Biochemist: The target is flavodoxin from Bacillales: MSKIIIVYASLTGNTEEMSEAIEKGVQEAGIEVVRKEAYDASAEELLQYDGIILGAYTWGDGELPDELLDFYEEMCELSLSGKKAAVFGSGDTSYANYCGAVDLLEQKLQELGAEIVHESLKFEYNASDEELKVGKSIGHKIANLLEEV

The starting minibinder is: MSREERERERRRERMVVLLRRFLYEFRSIFRRFLRNEGDPEEQERILDEMAELIERFDRIGREENLPEEYFRRLAMFRELYRLIRNGEDFPR

Backbone model:
Amino acid sequence: MSKIIIVYASLTGNTEEMSEAIEKGVQEAGIEVVRKEAYDASAEELLQYDGIILGAYTWGDGELPDELLDFYEEMCELSLSGKKAAVFGSGDTSYANYCGAVDLLEQKLQELGAEIVHESLKFEYNASDEELKVGKSIGHKIANLLEEV
Amino acid sequence: MSREERERERRRERMVVLLRRFLYEFRSIFRRFLRNEGDPEEQERILDEMAELIERFDRIGREENLPEEYFRRLAMFRELYRLIRNGEDFPR
Repeated sequence: MSKIIIVYASLTGNTEEMSEAIEKGVQEAGIEVVRKEAYDASAEELLQYDGIILGAYTWGDGELPDELLDFYEEMCELSLSGKKAAVFGSGDTSYANYCGAVDLLEQKLQELGAEIVHESLKFEYNASDEELKVGKSIGHKIANLLEEV
Repeated sequence: MSREERERERRRERMVVLLRRFLYEFRSIFRRFLRNEGDPEEQERILDEMAELIERFDRIGREENLPEEYFRRLAMFRELYRLIRNGEDFPR
């Protein structure tokens, strides 16, 4: 049976709220989903799942949040070939490298062999209702793709 | 793997455990600060808690001779505390 994991880092709750919307979308599609904060997850766990969704707020100008530093380093040793993935996260448009942490995670997932199945979802501070609907649709999308295999 | 290599790995694992505990507590305090936007007295008390947490983990790191990386990562949160205390923009 297909399984999806959502791993996220959230300081103020904005990224966490989006993770909940995405989780609901996966659940509505009938796929088993586990949602964990990054400091509760190991990167090796990703190997147990068919779908991987990563979420991050961005620290300063384009940097990974501290919660993801060790996770990201551990990811570098993995092969994620055959897995489907998506990335999301909050940022601040006043920085030149808006949501740079999201871009770093997306690039790393691709380097490790995962298929990115949706444009990464970037939002500023609190997500709008429309942005939350996009998050839910990401959950539907990745879950439906896993059912076709 | 040599005994010295195992000791360095153990210190790094200890660093990770401590930083994880720090982040959990820091996030909890920071969210309380944000939820109390209309109460400057309570926000001031919460900022004092934040400073005390940072100082406590700095002391732990010095007492346990943790790697320089530990202190660099704590310094990021000390800078965040400074921004908040001064009313400057900070990550959300």

All structures and binding effects here are computed predictions, not measurements.

What happens on changing the binder's arginine 20 to methionine?

Structural biologist: Predicted binding is reduced, so the parent sequence stays. In helix 1, Arg20 lies against the target's Tyr39 and forms a salt bridge with Asp40. Methionine cannot pair charges, though this candidate has no reliable pose to interpret.

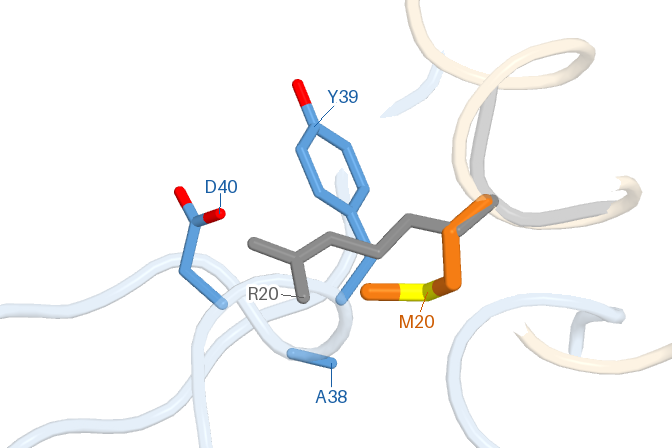
Arginine 20 (gray) to methionine (orange), overlaid on the parent's pose, with target Ala38, Tyr39 and Asp40 in blue. In every panel, a dashed line is a polar contact in that particular model; the text goes by what most predictions agree on, which may be fewer bonds.

Biochemist: And phenylalanine 30 to leucine?

Structural biologist: Predicted affinity is much higher, and this becomes the parent sequence. Either helix 1 side chain meets the target's loop residues Leu11 and Thr12, while binder Pro91 gains contact with target Tyr57. That hardly explains so large a gain.

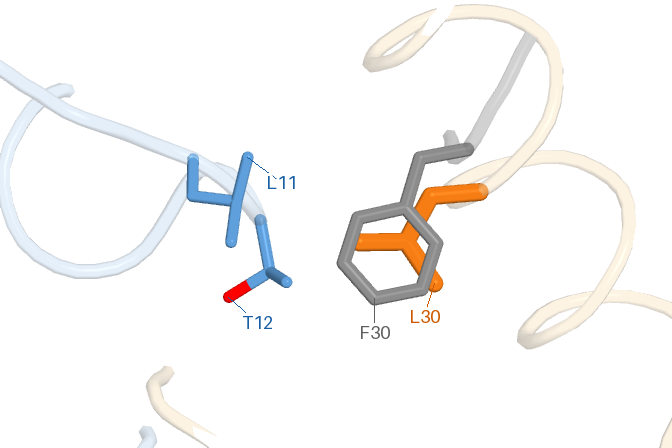
Phenylalanine 30 to leucine, beside target Leu11 and Thr12.

Biochemist: What about aspartate 89 to leucine with arginine 92 to tryptophan?

Structural biologist: The pair is predicted to be damaging and is dropped. In the binder's tail, Leu89 removes a negative charge near target Asp92. Trp92 reaches target Leu11, Tyr57 and Trp59 but gives up backbone hydrogen bonds to Asn14 and Ser90, and binder Pro91 leaves those two aromatic rings. The rearrangement may cost more than it returns.

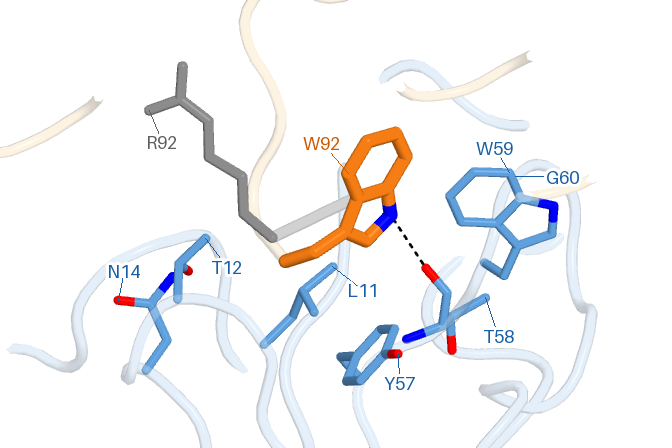
Arginine 92 to tryptophan, with target Leu11, Thr12, Tyr57 and Trp59.

Biochemist: Leucine 30 to phenylalanine, together with arginine 31 to histidine?

Structural biologist: Predicted affinity is lower, so neither is kept. Position 30 retains its partners, but its neighbour His31 loses arginine's salt bridge to target Glu16 and hydrogen bond to the Leu11 backbone. This candidate cannot separate the two effects.

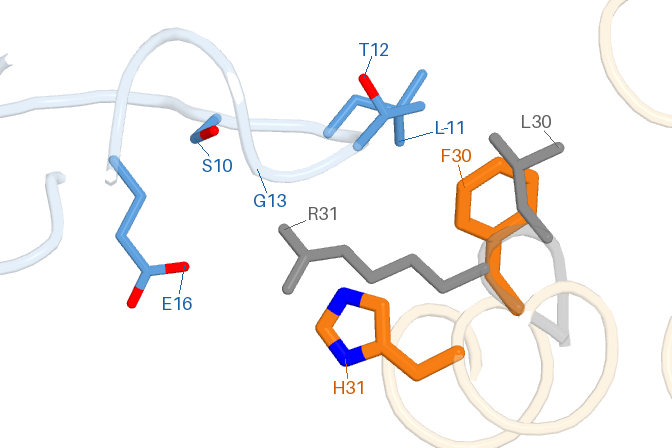
Leucine 30 to phenylalanine and arginine 31 to histidine, near target Leu11, Thr12 and Glu16.

Biochemist: How does arginine 20 to methionine fare in the current parent sequence?

Structural biologist: Predicted binding is sharply reduced, and arginine stays. Methionine still rests against target Tyr39, but loses the hydrogen bond to its backbone and the Asp40 salt bridge. Nonpolar contact alone seems insufficient here.

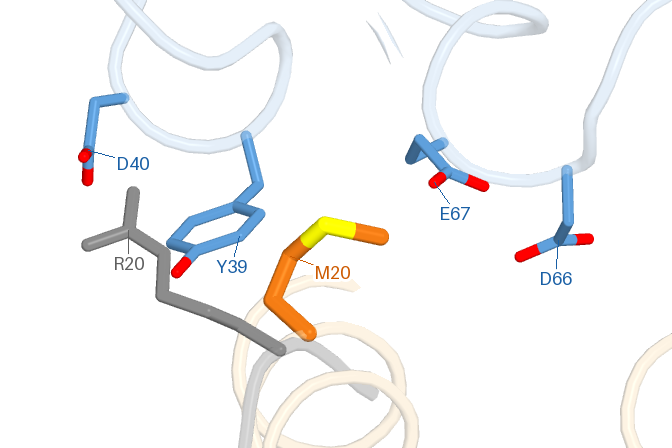
Arginine 20 to methionine, beside target Tyr39 and Asp40.

Biochemist: And leucine 30 to histidine?

Structural biologist: It is predicted to be severely damaging and is discarded. A polar ring may suit target Leu11 poorly, but the modelled placement is too uncertain to tell.

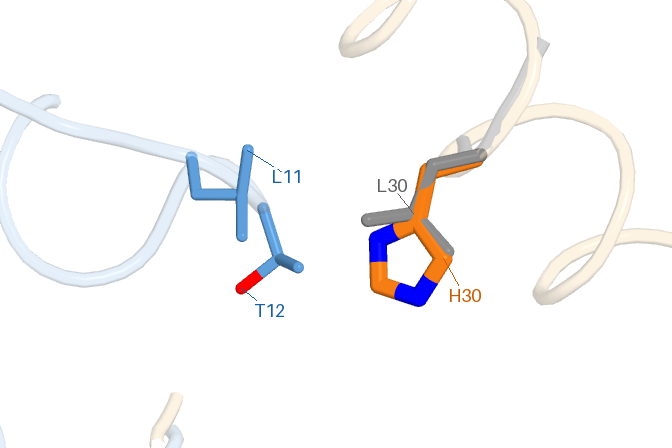
Leucine 30 to histidine, overlaid on the parent's pose by target Leu11 and Thr12.

Biochemist: What of alanine 75 to glycine plus aspartate 89 to proline?

Structural biologist: Predicted binding is improved, and both enter the parent sequence. Position 75, in helix 3, has no lasting target contact either way. Pro89 only grazes target Asp92, Ser94 and Tyr95, but replaces a negative charge beside Asp92. Reduced repulsion is plausible, although neither mutation can be credited alone.

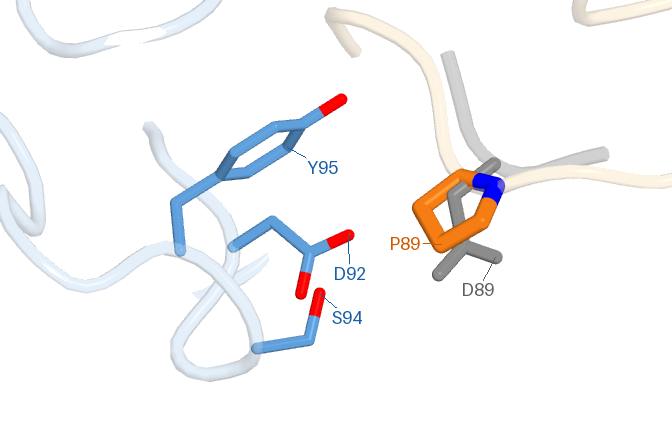
Aspartate 89 to proline, near target Asp92, Ser94 and Tyr95.

Biochemist: Arginine 73 to valine?

Structural biologist: Predicted affinity is far lower, so arginine remains. From helix 3, it forms salt bridges with target Asp66 and Asp70, hydrogen-bonds to Tyr39 and touches Leu69. Short, uncharged valine merely contacts Asp66, probably leaving this acidic patch without a key partner.

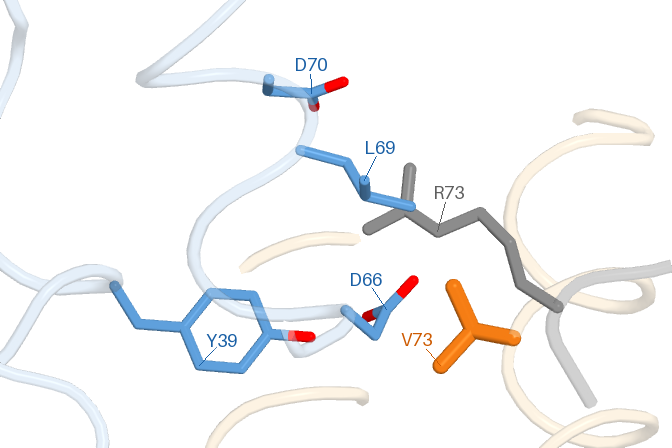
Arginine 73 to valine, with target Tyr39, Asp66, Leu69 and Asp70.

Biochemist: How about tyrosine 24 to leucine?

Structural biologist: Predicted binding is essentially unchanged, and the parent sequence stands. This helix 1 tyrosine only brushes target Glu37 and Asp40, so presumably little is lost when leucine makes no consistent contact.

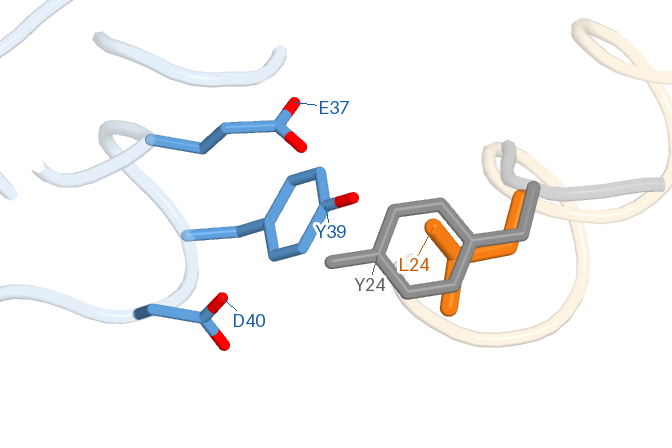
Tyrosine 24 to leucine, near target Glu37, Tyr39 and Asp40.

Biochemist: And leucine 23 to phenylalanine?

Structural biologist: That is predicted to be advantageous and joins the parent sequence. The ring, on helix 1, keeps leucine's contacts with target Tyr39 and Glu67 and also reaches Leu11, perhaps filling the space between them better. Binder Tyr24 settles against target Glu37, although binder Leu30 and Arg31 lose touch with target Thr12.

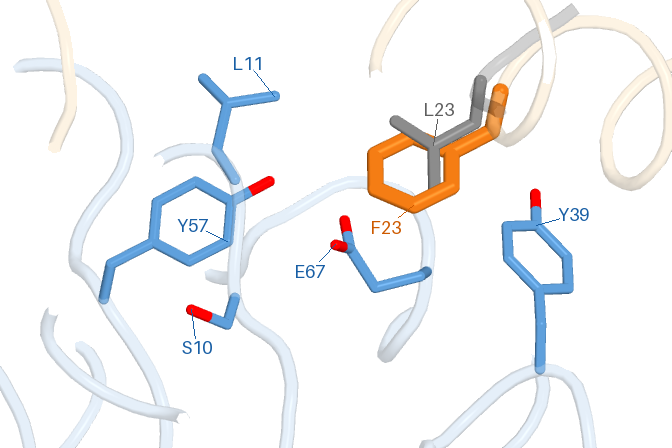
Leucine 23 to phenylalanine, among target Leu11, Tyr39 and Glu67.

Biochemist: Valine 16 to proline, with arginine 31 to histidine?

Structural biologist: The combination is predicted to be tolerated, but is not carried forward. Pro16, in helix 1, loses faint contacts with target Tyr39 and Asp70. His31 keeps the hydrogen bond to target Leu11 but lacks the Glu16 salt bridge. New contacts from binder Met76 to target Asp66 and Leu69 may compensate.

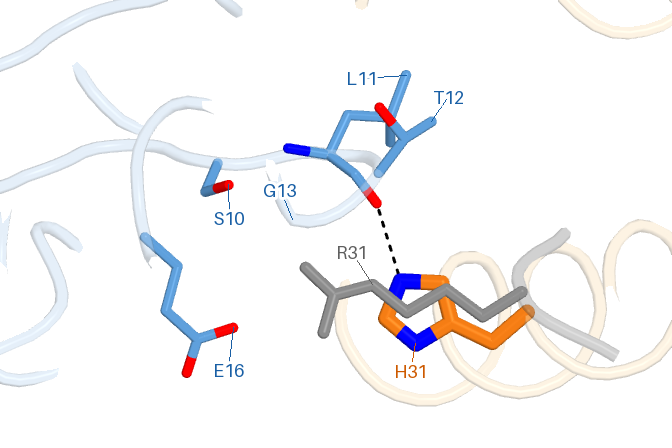
Arginine 31 to histidine, near target Leu11 and Glu16.

Biochemist: What does leucine 30 to tryptophan do?

Structural biologist: Predicted binding is greatly reduced, so leucine stays. Tryptophan touches target Thr12 as well as Leu11, but the binder's tail loses contacts with target Tyr57 and Ser90. The bulky ring may disturb how the tail sits.

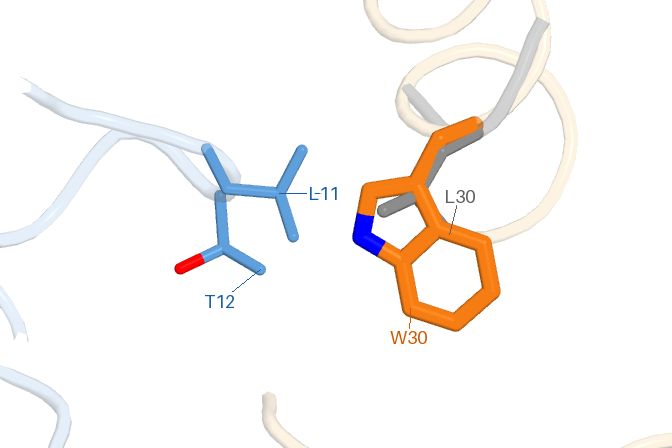
Leucine 30 to tryptophan, beside target Leu11 and Thr12.

Biochemist: Phenylalanine 23 to arginine?

Structural biologist: Predicted affinity is much lower, and the candidate is set aside. Arginine gains a salt bridge with target Asp66 but abandons Leu11 and Tyr39, while binder Tyr24 loses its hold on target Glu37, Tyr39 and Asp40. Even on an acidic target, this position apparently needs hydrophobic packing more than charge.

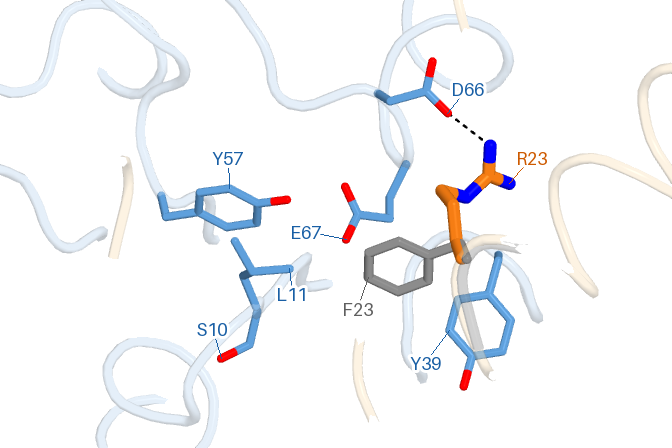
Phenylalanine 23 to arginine, with target Leu11, Tyr39, Asp66 and Glu67.

Biochemist: And leucine 30 to phenylalanine on its own?

Structural biologist: Predicted binding is about unchanged, and the parent sequence keeps leucine. Phenylalanine contacts target Thr12 in addition to Leu11. Leucine's large earlier advantage therefore seems to depend on the surrounding sequence, in a way the contacts do not explain.

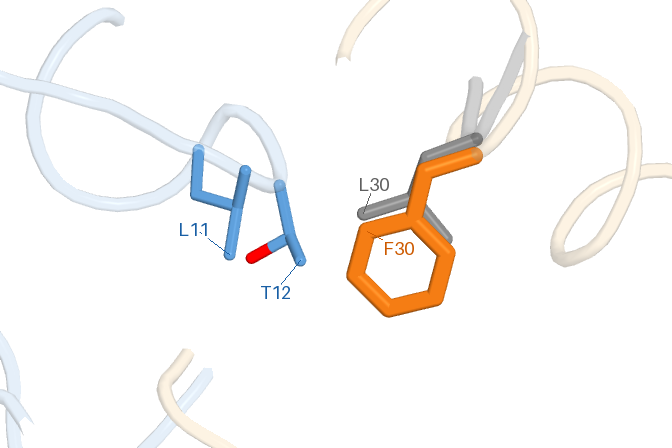
Leucine 30 to phenylalanine, beside target Leu11 and Thr12.

Biochemist: What about arginine 12 to methionine with valine 16 to methionine?

Structural biologist: These helix 1 mutations are predicted to be tolerated, without being adopted. Met12 gives up salt bridges to target Asp70 and Glu73. Possibly offsetting that, Met16 lies against Asp70, and binder Glu69 no longer sits near that same negative charge.

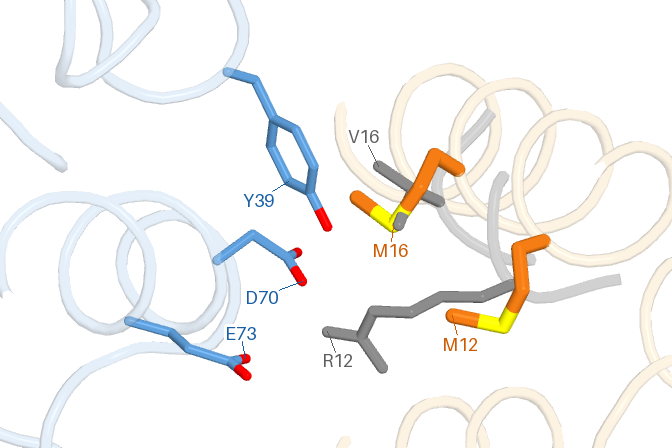
Arginine 12 and valine 16 to methionine, near target Tyr39, Asp70 and Glu73.

Biochemist: Arginine 20 to tryptophan, with arginine 92 to leucine?

Structural biologist: Together they are predicted to be highly damaging, and neither is retained. Trp20 touches target Tyr39 but loses the hydrogen bond to it and the Asp40 salt bridge. Leu92 loses backbone hydrogen bonds to target Asn14 and Ser90, and contact with Tyr125. The loss at position 20 echoes methionine's, though either mutation could contribute.

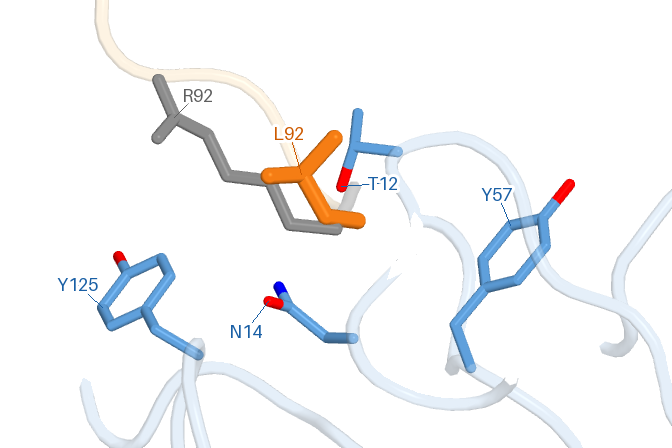
Arginine 92 to leucine, with target Thr12, Asn14, Tyr57 and Tyr125.

Biochemist: Which candidate ranks highest overall?

Structural biologist: The one carrying Phe23, Leu30, Gly75 and Pro89. Its predicted binding is greatly improved over the start, and its interface is modelled with confidence.

Its sequence is: MSREERERERRRERMVVLLRRFFYEFRSILRRFLRNEGDPEEQERILDEMAELIERFDRIGREENLPEEYFRRLGMFRELYRLIRNGEPFPR

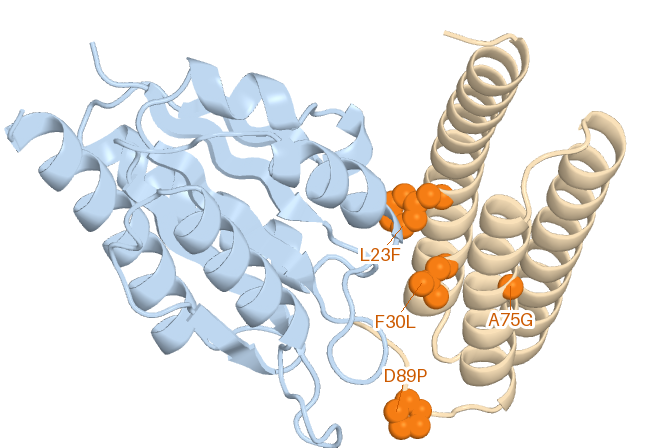
The final complex, with the target pale blue, the binder pale orange and side chains differing from the start as orange spheres.

Biochemist: So what does this target want from a binder?

Structural biologist: The predictions favor hydrophobic packing flanked by well-placed arginines. The clearest charged anchors are binder Arg20, facing target Asp40, and binder Arg73, facing target Asp66 and Asp70. Position 23 does best with phenylalanine spanning target Leu11 and Tyr39. Position 30 favors leucine against target Leu11, with phenylalanine matching it in one background.

In the tail, the predictions favor keeping Arg92 and perhaps avoiding negative charge at 89, though both lessons come from paired mutations. Binder Met76, Phe77, Leu80 and Pro91 surround target Trp59, and binder Arg27 pairs with target Glu37, but no candidate varies them. Binder positions 12, 16 and 24 appear more forgiving, and the evidence at 31 is mixed.

For predicted affinity, the things to avoid are nonpolar replacements for the arginines at 20 and 73, arginine at 23, and histidine or tryptophan at 30.